Scientist: The target is a transcriptional regulator from Gemmiger: MEAQIFNQRYHSYAEIQNVPDRMRWCRYHMGLMQKEVAALVGISEGVYMGLEKARNEYYEKDVVDKLAALFHIPVQDLLDEYNAFMYNDPAKKIREYRMSLGLGTERFARKIGTSDTCVRSWENNTKLISRKSWERCFKGKIK

The starting nanobody is: EVQLVESGGGLVQAGGSLRLSCVASGITFSEYLTAWYRQPPGNERDWVATIVDENTAYADSVKGRFTVSRDNAKNTLYLQMNSLEPEDTATYYCWDRVNKIWGQGTLVTVSS

The predicted pose of the binder on its target:
């Protein structure tokens, strides 16, 4: 019932514009349960269910890579804007943006409305930037 | 018409090993995302193992003891079962996800 109703919504994979629906499309067309997908990529069923419902803020590169391989789709199809930013060296992206402005970390932090400690921790990978902070500080400013 | 036939079950003592086979034919092919399930006496059918391409997944209760594999040239799915326990006693089924077909099942009895 659920899979049948979902499959009627989309004529083809190519028309799907959001990550949760791409995941459901692939899983339904492969005939897999959520617990099978979760086990195949090495995560809990609850974590996978969260990805299909867009509840997870961030998911690890290894998980995305395994899902893309399992589903036979490009990694980019599983990345929204925030997770695409996080996938390819977010620390480097932040540092390069700051340097393009000619600012040290303390002045940069004041400019973007955060602390020097946050900027340093993002740039040295000791703390991952949250989606909320990314939306506030970097969305639309860094590719 | 039955297109999926399990074999290799039997009586084995605890700690022993068995290798189950599931042969696909006709409209059923081993590439159709086949999985192993089992139905213990008096219980519901439980998921055991799945193989997709070269990726495998297992239920927690069999992890490390069972290995699923596939030989597409022989159109056959395998389940290697090691370190068998009495709790593994069940009828074992293979599953065709595309055609929604079960095999007839093969009984595995593990005695203590």
């Amino acid at each position: 019932m659920e899979a049948q109703i979902f499959n009627q919504r989309y004529h083809s994979y190519a028309e799907i514009q959001n990550v949760p629906d791409r995941m459901r499309w692939c899983r339904y067309h492969m005939g897999l349960m959520q617990k099978e997908v979760a086990a195949l990529v090495g995560i809990s069923e609850g974590v996978y269910m969260g990805l299909e419902k867009a509840r997870n803020e961030y998911y690890e590169k290894d998980v995305v890579d395994k899902l893309a391989a399992l589903f036979h789709i490009p990694v980019q199809d599983l990345l929204d804007e925030y997770n695409a930013f996080m996938y390819n060296d977010p620390a480097k992206k932040i540092r390069e943006y700051r340097m393009s402005l000619g600012l040290g970390t303390e002045r940069f932090a004041r400019k973007i409305g955060t602390s020097d400690t946050c900027v340093r921790s993002w740039e040295n990978n000791t703390k991952l930037i949250s989606r909320k902070s990314w939306e506030r500080c970097f969305k639309g400013k860094i590719k | 018409e039955v297109q999926l036939v399990e074999s290799g079950g039997g009586l084995v003592q605890a700690g022993g090993s068995l290798r189950l086979s599931c042969v696909a034919s006709g409209i059923t092919f081993s590439e159709y995302l086949t999985a192993w399930y089992r139905q213990p006496p008096g219980n519901e059918r439980d998921w055991v193992a799945t193989i997709v391409d070269e990726n495998t997944a297992y239920a927690d209760s069999v992890k490390g003891r069972f290995t699923v594999s596939r030989d597409n040239a022989k159109n056959t799915l395998y389940l290697q079962m090691n370190s068998l326990e009495p709790e593994d006693t069940a009828t074992y089924y293979c599953w065709d996800r595309v055609n929604k077909i079960w095999g007839q099942g093969t009984l595995v009895t593990v005695s203590s």

With residues numbered sequentially along each chain, not by an antibody scheme, where do they meet?

Colleague: On a mostly helical target surface, where hydrophobic M30, L32, L40 and L70 accompany K35, E36 and H72. Binder L33 in CDR1 rests on target M30, and framework W47 covers target M33, K35 and E36. CDR2 contacts target E36, A39, L40, L70 and H72, while binder R97 in CDR3 forms a salt bridge with E36. Every structure and binding effect here is computed, not measured.

Scientist: Which way, if any, would L33I with T50N move binding?

Colleague: Downward, in the prediction. Binder L33 originally meets target M30, and binder T50 hydrogen-bonds to target E36. Asparagine may fit that glutamate less well, but the candidate has no reliable pose, and either substitution could be responsible.

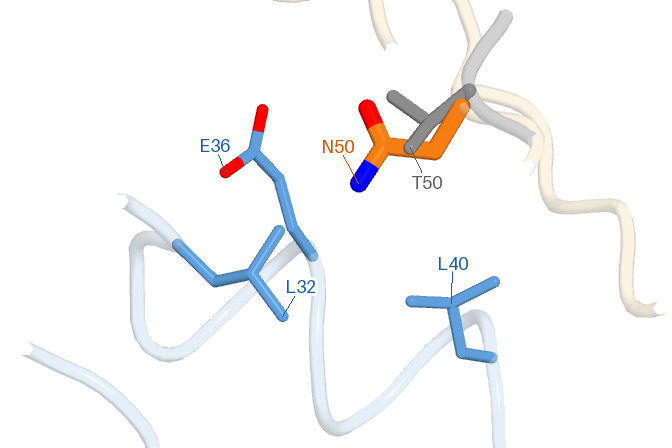
T50N beside target L32, E36 and L40, with the old side chain gray, the new one orange and target residues blue. Only one of the repeated predictions is pictured each time, with dashes for its possible hydrogen bonds; the text follows the consensus of the predictions, so the two can differ.

Scientist: How would you characterise D53W with R97Y?

Colleague: Impaired binding is predicted. Binder D53 hydrogen-bonds to target H72, while binder R97 bonds to the target's G31 backbone and pairs with E36. The new contacts are uncertain, but neutral tyrosine cannot supply that salt bridge.

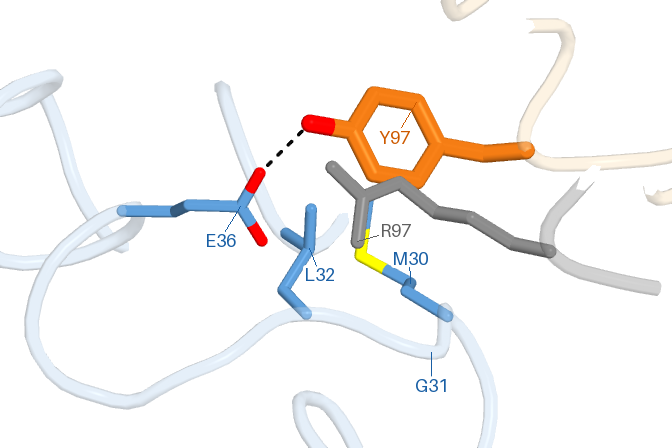
R97Y near target M30, G31, L32 and E36.

Scientist: Evaluate the effect of D53Y with R97Y on affinity.

Colleague: Predicted affinity decreases, again without a dependable pose. The shared loss of arginine is a plausible cause, although both candidates also replace binder D53 with an aromatic residue.

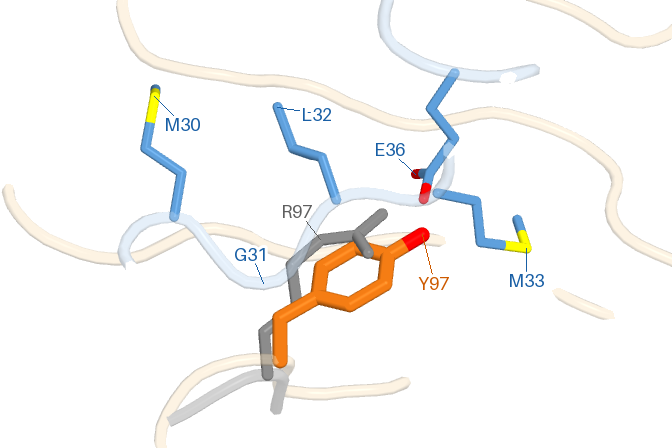
R97Y laid onto the earlier design's pose, with target M30, G31, L32, M33 and E36.

Scientist: Does L33D with A57I impair binding?

Colleague: Yes, modelled binding is impaired, so the starting design remains the incumbent. Aspartate would put charge against hydrophobic target M30, and isoleucine might crowd target A39 and L40, where the small binder A57 fits. Without a settled pose, both explanations are inferences.

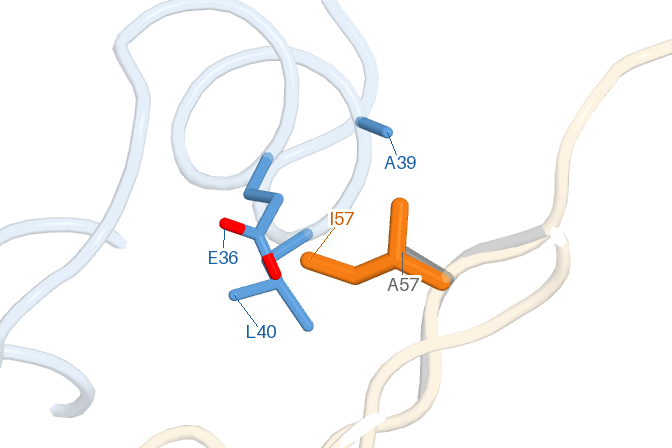
A57I superimposed on the earlier pose, beside target E36, A39 and L40.

Scientist: Does L33V with R97K sacrifice binding strength?

Colleague: No, predicted strength improves, and this becomes the incumbent. Binder V33 still meets target M30. Binder K97 retains arginine's interactions with target G31, L32 and E36, and adds packing against G31. Keeping the chemistry while trimming the side chains may improve the fit, though neither substitution is isolated.

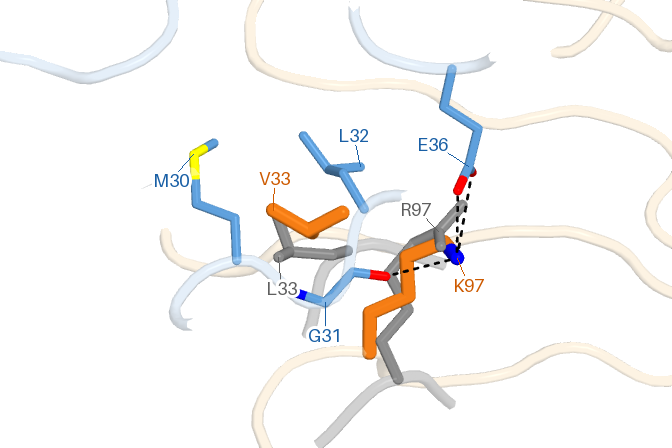
R97K and L33V with target M30, G31, L32 and E36.

Scientist: Is T50D with N55K a gain, a loss or neutral?

Colleague: A large predicted loss, with no trustworthy placement. Binder T50 hydrogen-bonds to target E36, so aspartate probably introduces repulsion between like charges. Binder N55 only grazes target L40, and the lysine's contribution is unclear.

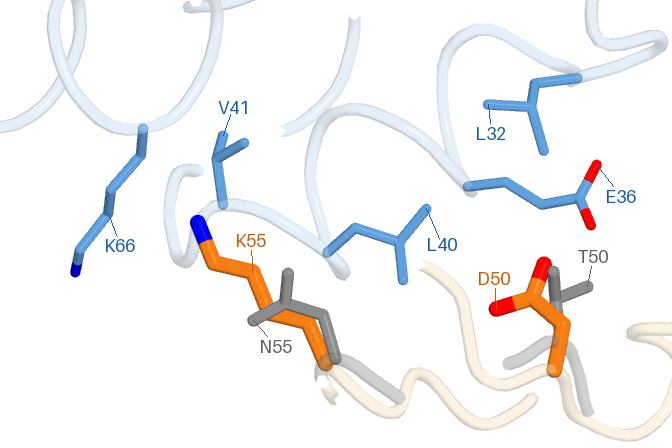
T50D and N55K laid onto the earlier pose, near target L32, E36, L40, V41 and K66.

Scientist: In what direction would V33M with V98I move binding?

Colleague: Downward, as modelled. The binder's new methionine keeps valine's contact with target M30. Binder I98 also rests against M30, whereas V98 only brushes target H29 and M30. These contacts do not explain the decline.

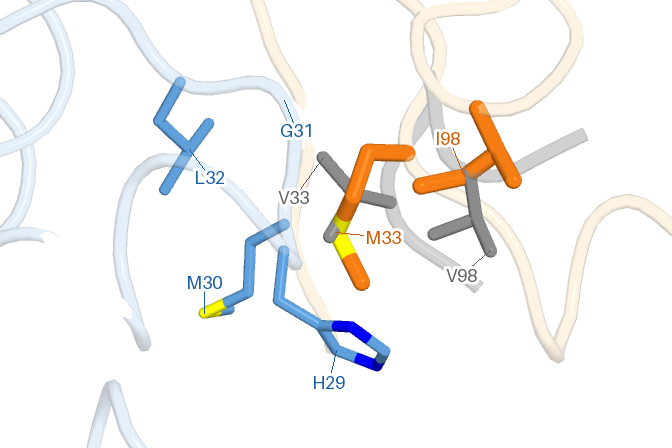
V33M and V98I beside target H29, M30, G31 and L32.

Scientist: Characterise the outcome of V33F with D53E.

Colleague: Predicted binding is severely impaired. Phenylalanine may be too bulky for valine's place against target M30, and the longer glutamate may miss aspartate's hydrogen bond to target H72. The pose is too uncertain to tell.

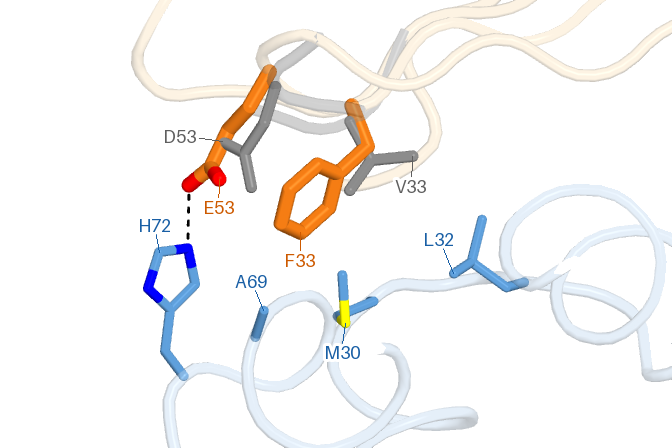
V33F and D53E with target M30, L32, A69 and H72.

Scientist: What does D53N with K97Q do to affinity?

Colleague: Computed affinity falls sharply, and no clear pose emerges. Both substitutions exchange a charge for an amide. Asparagine could in principle still bond to target H72, but glutamine cannot reproduce lysine's salt bridge with target E36, which may be the greater cost.

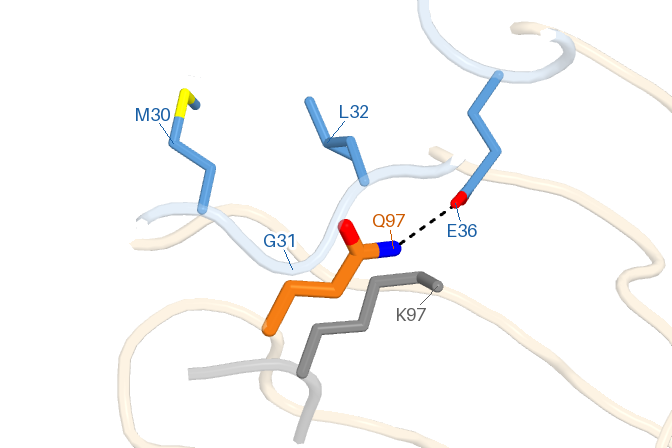
K97Q near target M30, G31, L32 and E36.

Scientist: Does V52W with D53R impair binding?

Colleague: No, it improves predicted binding, and both substitutions carry forward. Binder V52 touches target L40 and L70, while tryptophan also reaches K66 and A69. Binder R53 gives up aspartate's bond to target H72 and only skims A69.

Elsewhere, binder T50 and N55 settle against target L40, with N55 bonding to its backbone. Binder A57 leaves target A39 and L40, and binder K97 loses its packing against target G31. The broad indole ring plausibly outweighs these losses, though its effect cannot be separated from the arginine's.

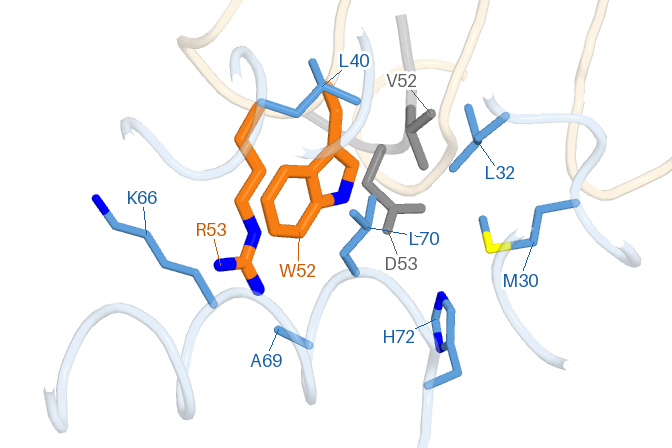
V52W and D53R with target residues including L40, K66, A69, L70 and H72.

Scientist: Does Y32E with V98Y sacrifice strength?

Colleague: No, modelled strength improves, making this the incumbent. Binder V98 hardly reaches target M30, but tyrosine lies against M30, L70 and H72, hydrogen-bonding to H72 and the L70 backbone. A ring with a polar tip seems well suited to this mixed patch. Binder D60 also gains a salt bridge with target K35, and binder K97 now touches target M30. Binder position 32 has no persistent contact before or after, though an indirect contribution is possible.

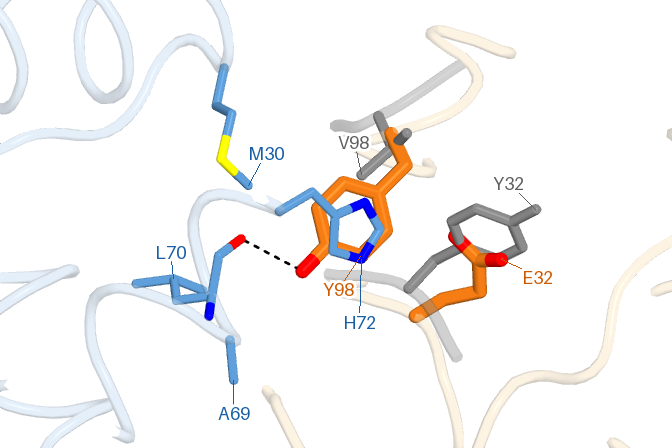
V98Y and Y32E, shown with target M30, A69, L70 and H72.

Scientist: Would you label Y58T with Y98W a gain, a loss or neutral?

Colleague: About neutral in the prediction, so the incumbent stays. Binder W98 preserves tyrosine's packing and its bond to the target's L70 backbone, but loses the bond to H72. Binder T58 drops a marginal contact with target K35. The H72 bond may be dispensable when a large ring covers the patch.

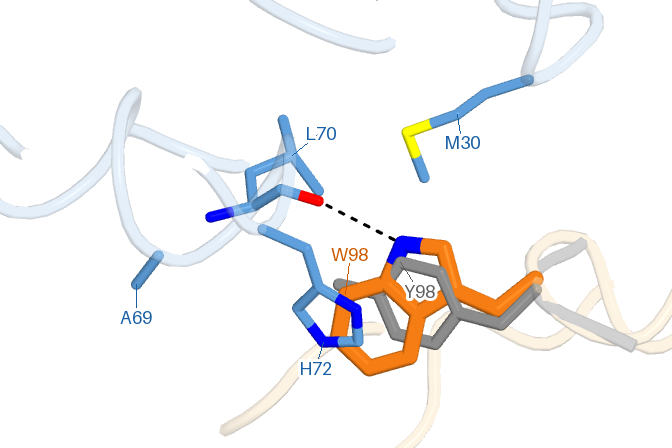
Y98W beside target M30, A69, L70 and H72.

Scientist: Which way would T50A with R53Y move binding?

Colleague: Steeply downward, by prediction, with no reliable pose. Alanine lacks the hydroxyl that binder T50 offers target E36, and has less surface for target L40. Since binder R53 scarcely meets target A69, losing threonine is the likelier cause, although the tyrosine could also interfere.

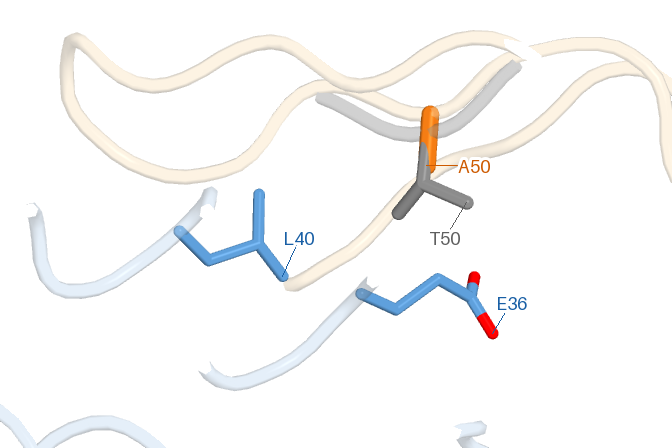
T50A overlaid on the earlier pose, with target E36 and L40.

Scientist: How would you characterise K97H with K100N?

Colleague: Greatly impaired binding is expected. Binder H97 touches target L32 and bonds to the M30 backbone, but lysine's E36 salt bridge and G31 bond are gone. Binder N100 loses lysine's bond to the target's H29 backbone, and binder A57 loses contact with target E36. The shorter, largely neutral replacements probably lack the necessary reach and charge.

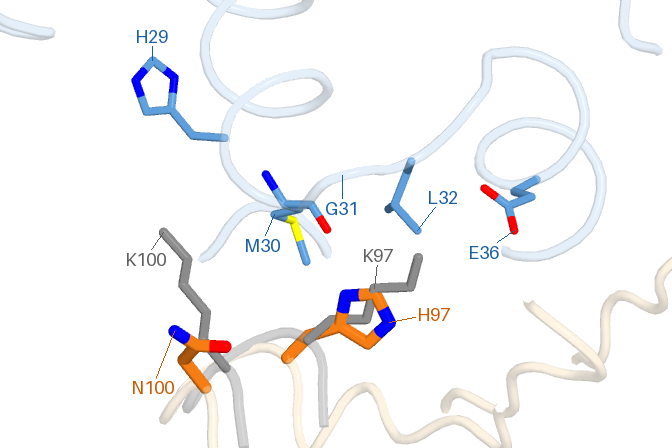
K97H and K100N near target H29, M30, G31, L32 and E36.

Scientist: Evaluate K97A with K100L for affinity.

Colleague: Predicted affinity decreases greatly, and the placement is uncertain. Neither nonpolar side chain can replace the lysines' polar links to target E36, G31 and H29. This again suggests that the binder needs positive charge at 97, though position 100 changes too.

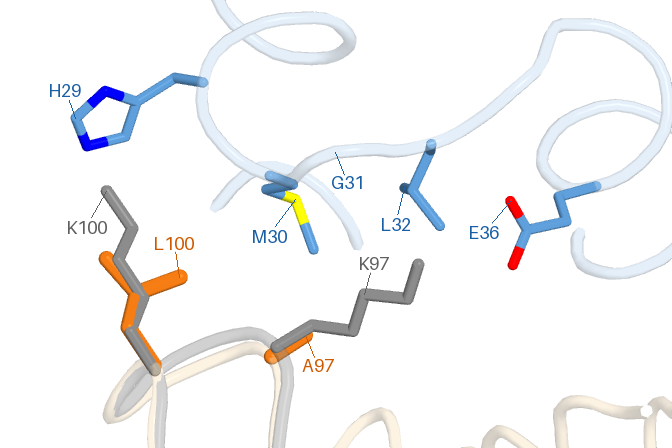
K97A and K100L laid onto the earlier pose, with target H29, M30, G31, L32 and E36.

Scientist: Does N55L with Y98H impair binding?

Colleague: Yes, computed binding is heavily impaired. Binder L55 still touches target L40 but loses asparagine's backbone bond. Binder H98 keeps the hydrogen bonds to target L70 and H72, yet no longer packs against L70. Either missing interaction could matter.

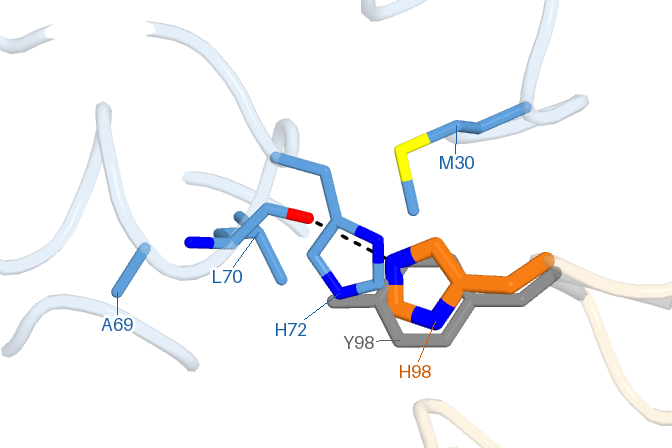
Y98H beside target M30, A69, L70 and H72.

Scientist: Which design is best overall?

Colleague: The incumbent carrying Y32E, L33V, V52W, D53R, R97K and V98Y. It is predicted to bind far better than the start, with moderate confidence in the modelled interface. Its sequence is: EVQLVESGGGLVQAGGSLRLSCVASGITFSEEVTAWYRQPPGNERDWVATIWRENTAYADSVKGRFTVSRDNAKNTLYLQMNSLEPEDTATYYCWDKYNKIWGQGTLVTVSS

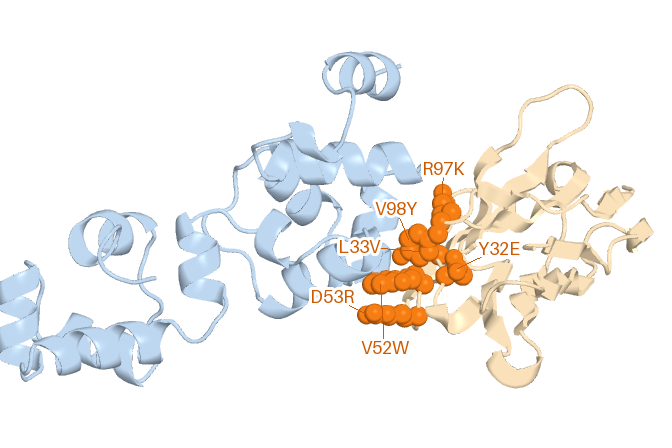
The final complex, with the target pale blue, the binder pale orange and side chains that differ from the start as orange spheres.

Scientist: What does this target want from a binder?

Colleague: The predictions favor surrounding target E36 with partners: a positive side chain at binder 97, lysine in the best design, and hydrogen bonds from binder T50 and W47. They also favor large aromatics around target L70, with tryptophan at binder 52 and tyrosine or tryptophan at 98. A compact hydrophobic residue such as binder V33 suits target M30. In support, binder N55 and K100 bond to the target backbone at L40 and H29 respectively, and binder D60 pairs with target K35.

Because the substitutions come in pairs, individual preferences remain inferences. On the binder, the predictions argue against neutralising 97, replacing threonine at 50, putting charge or a bulky ring at 33, and combining a nonpolar 55 with a smaller ring at 98.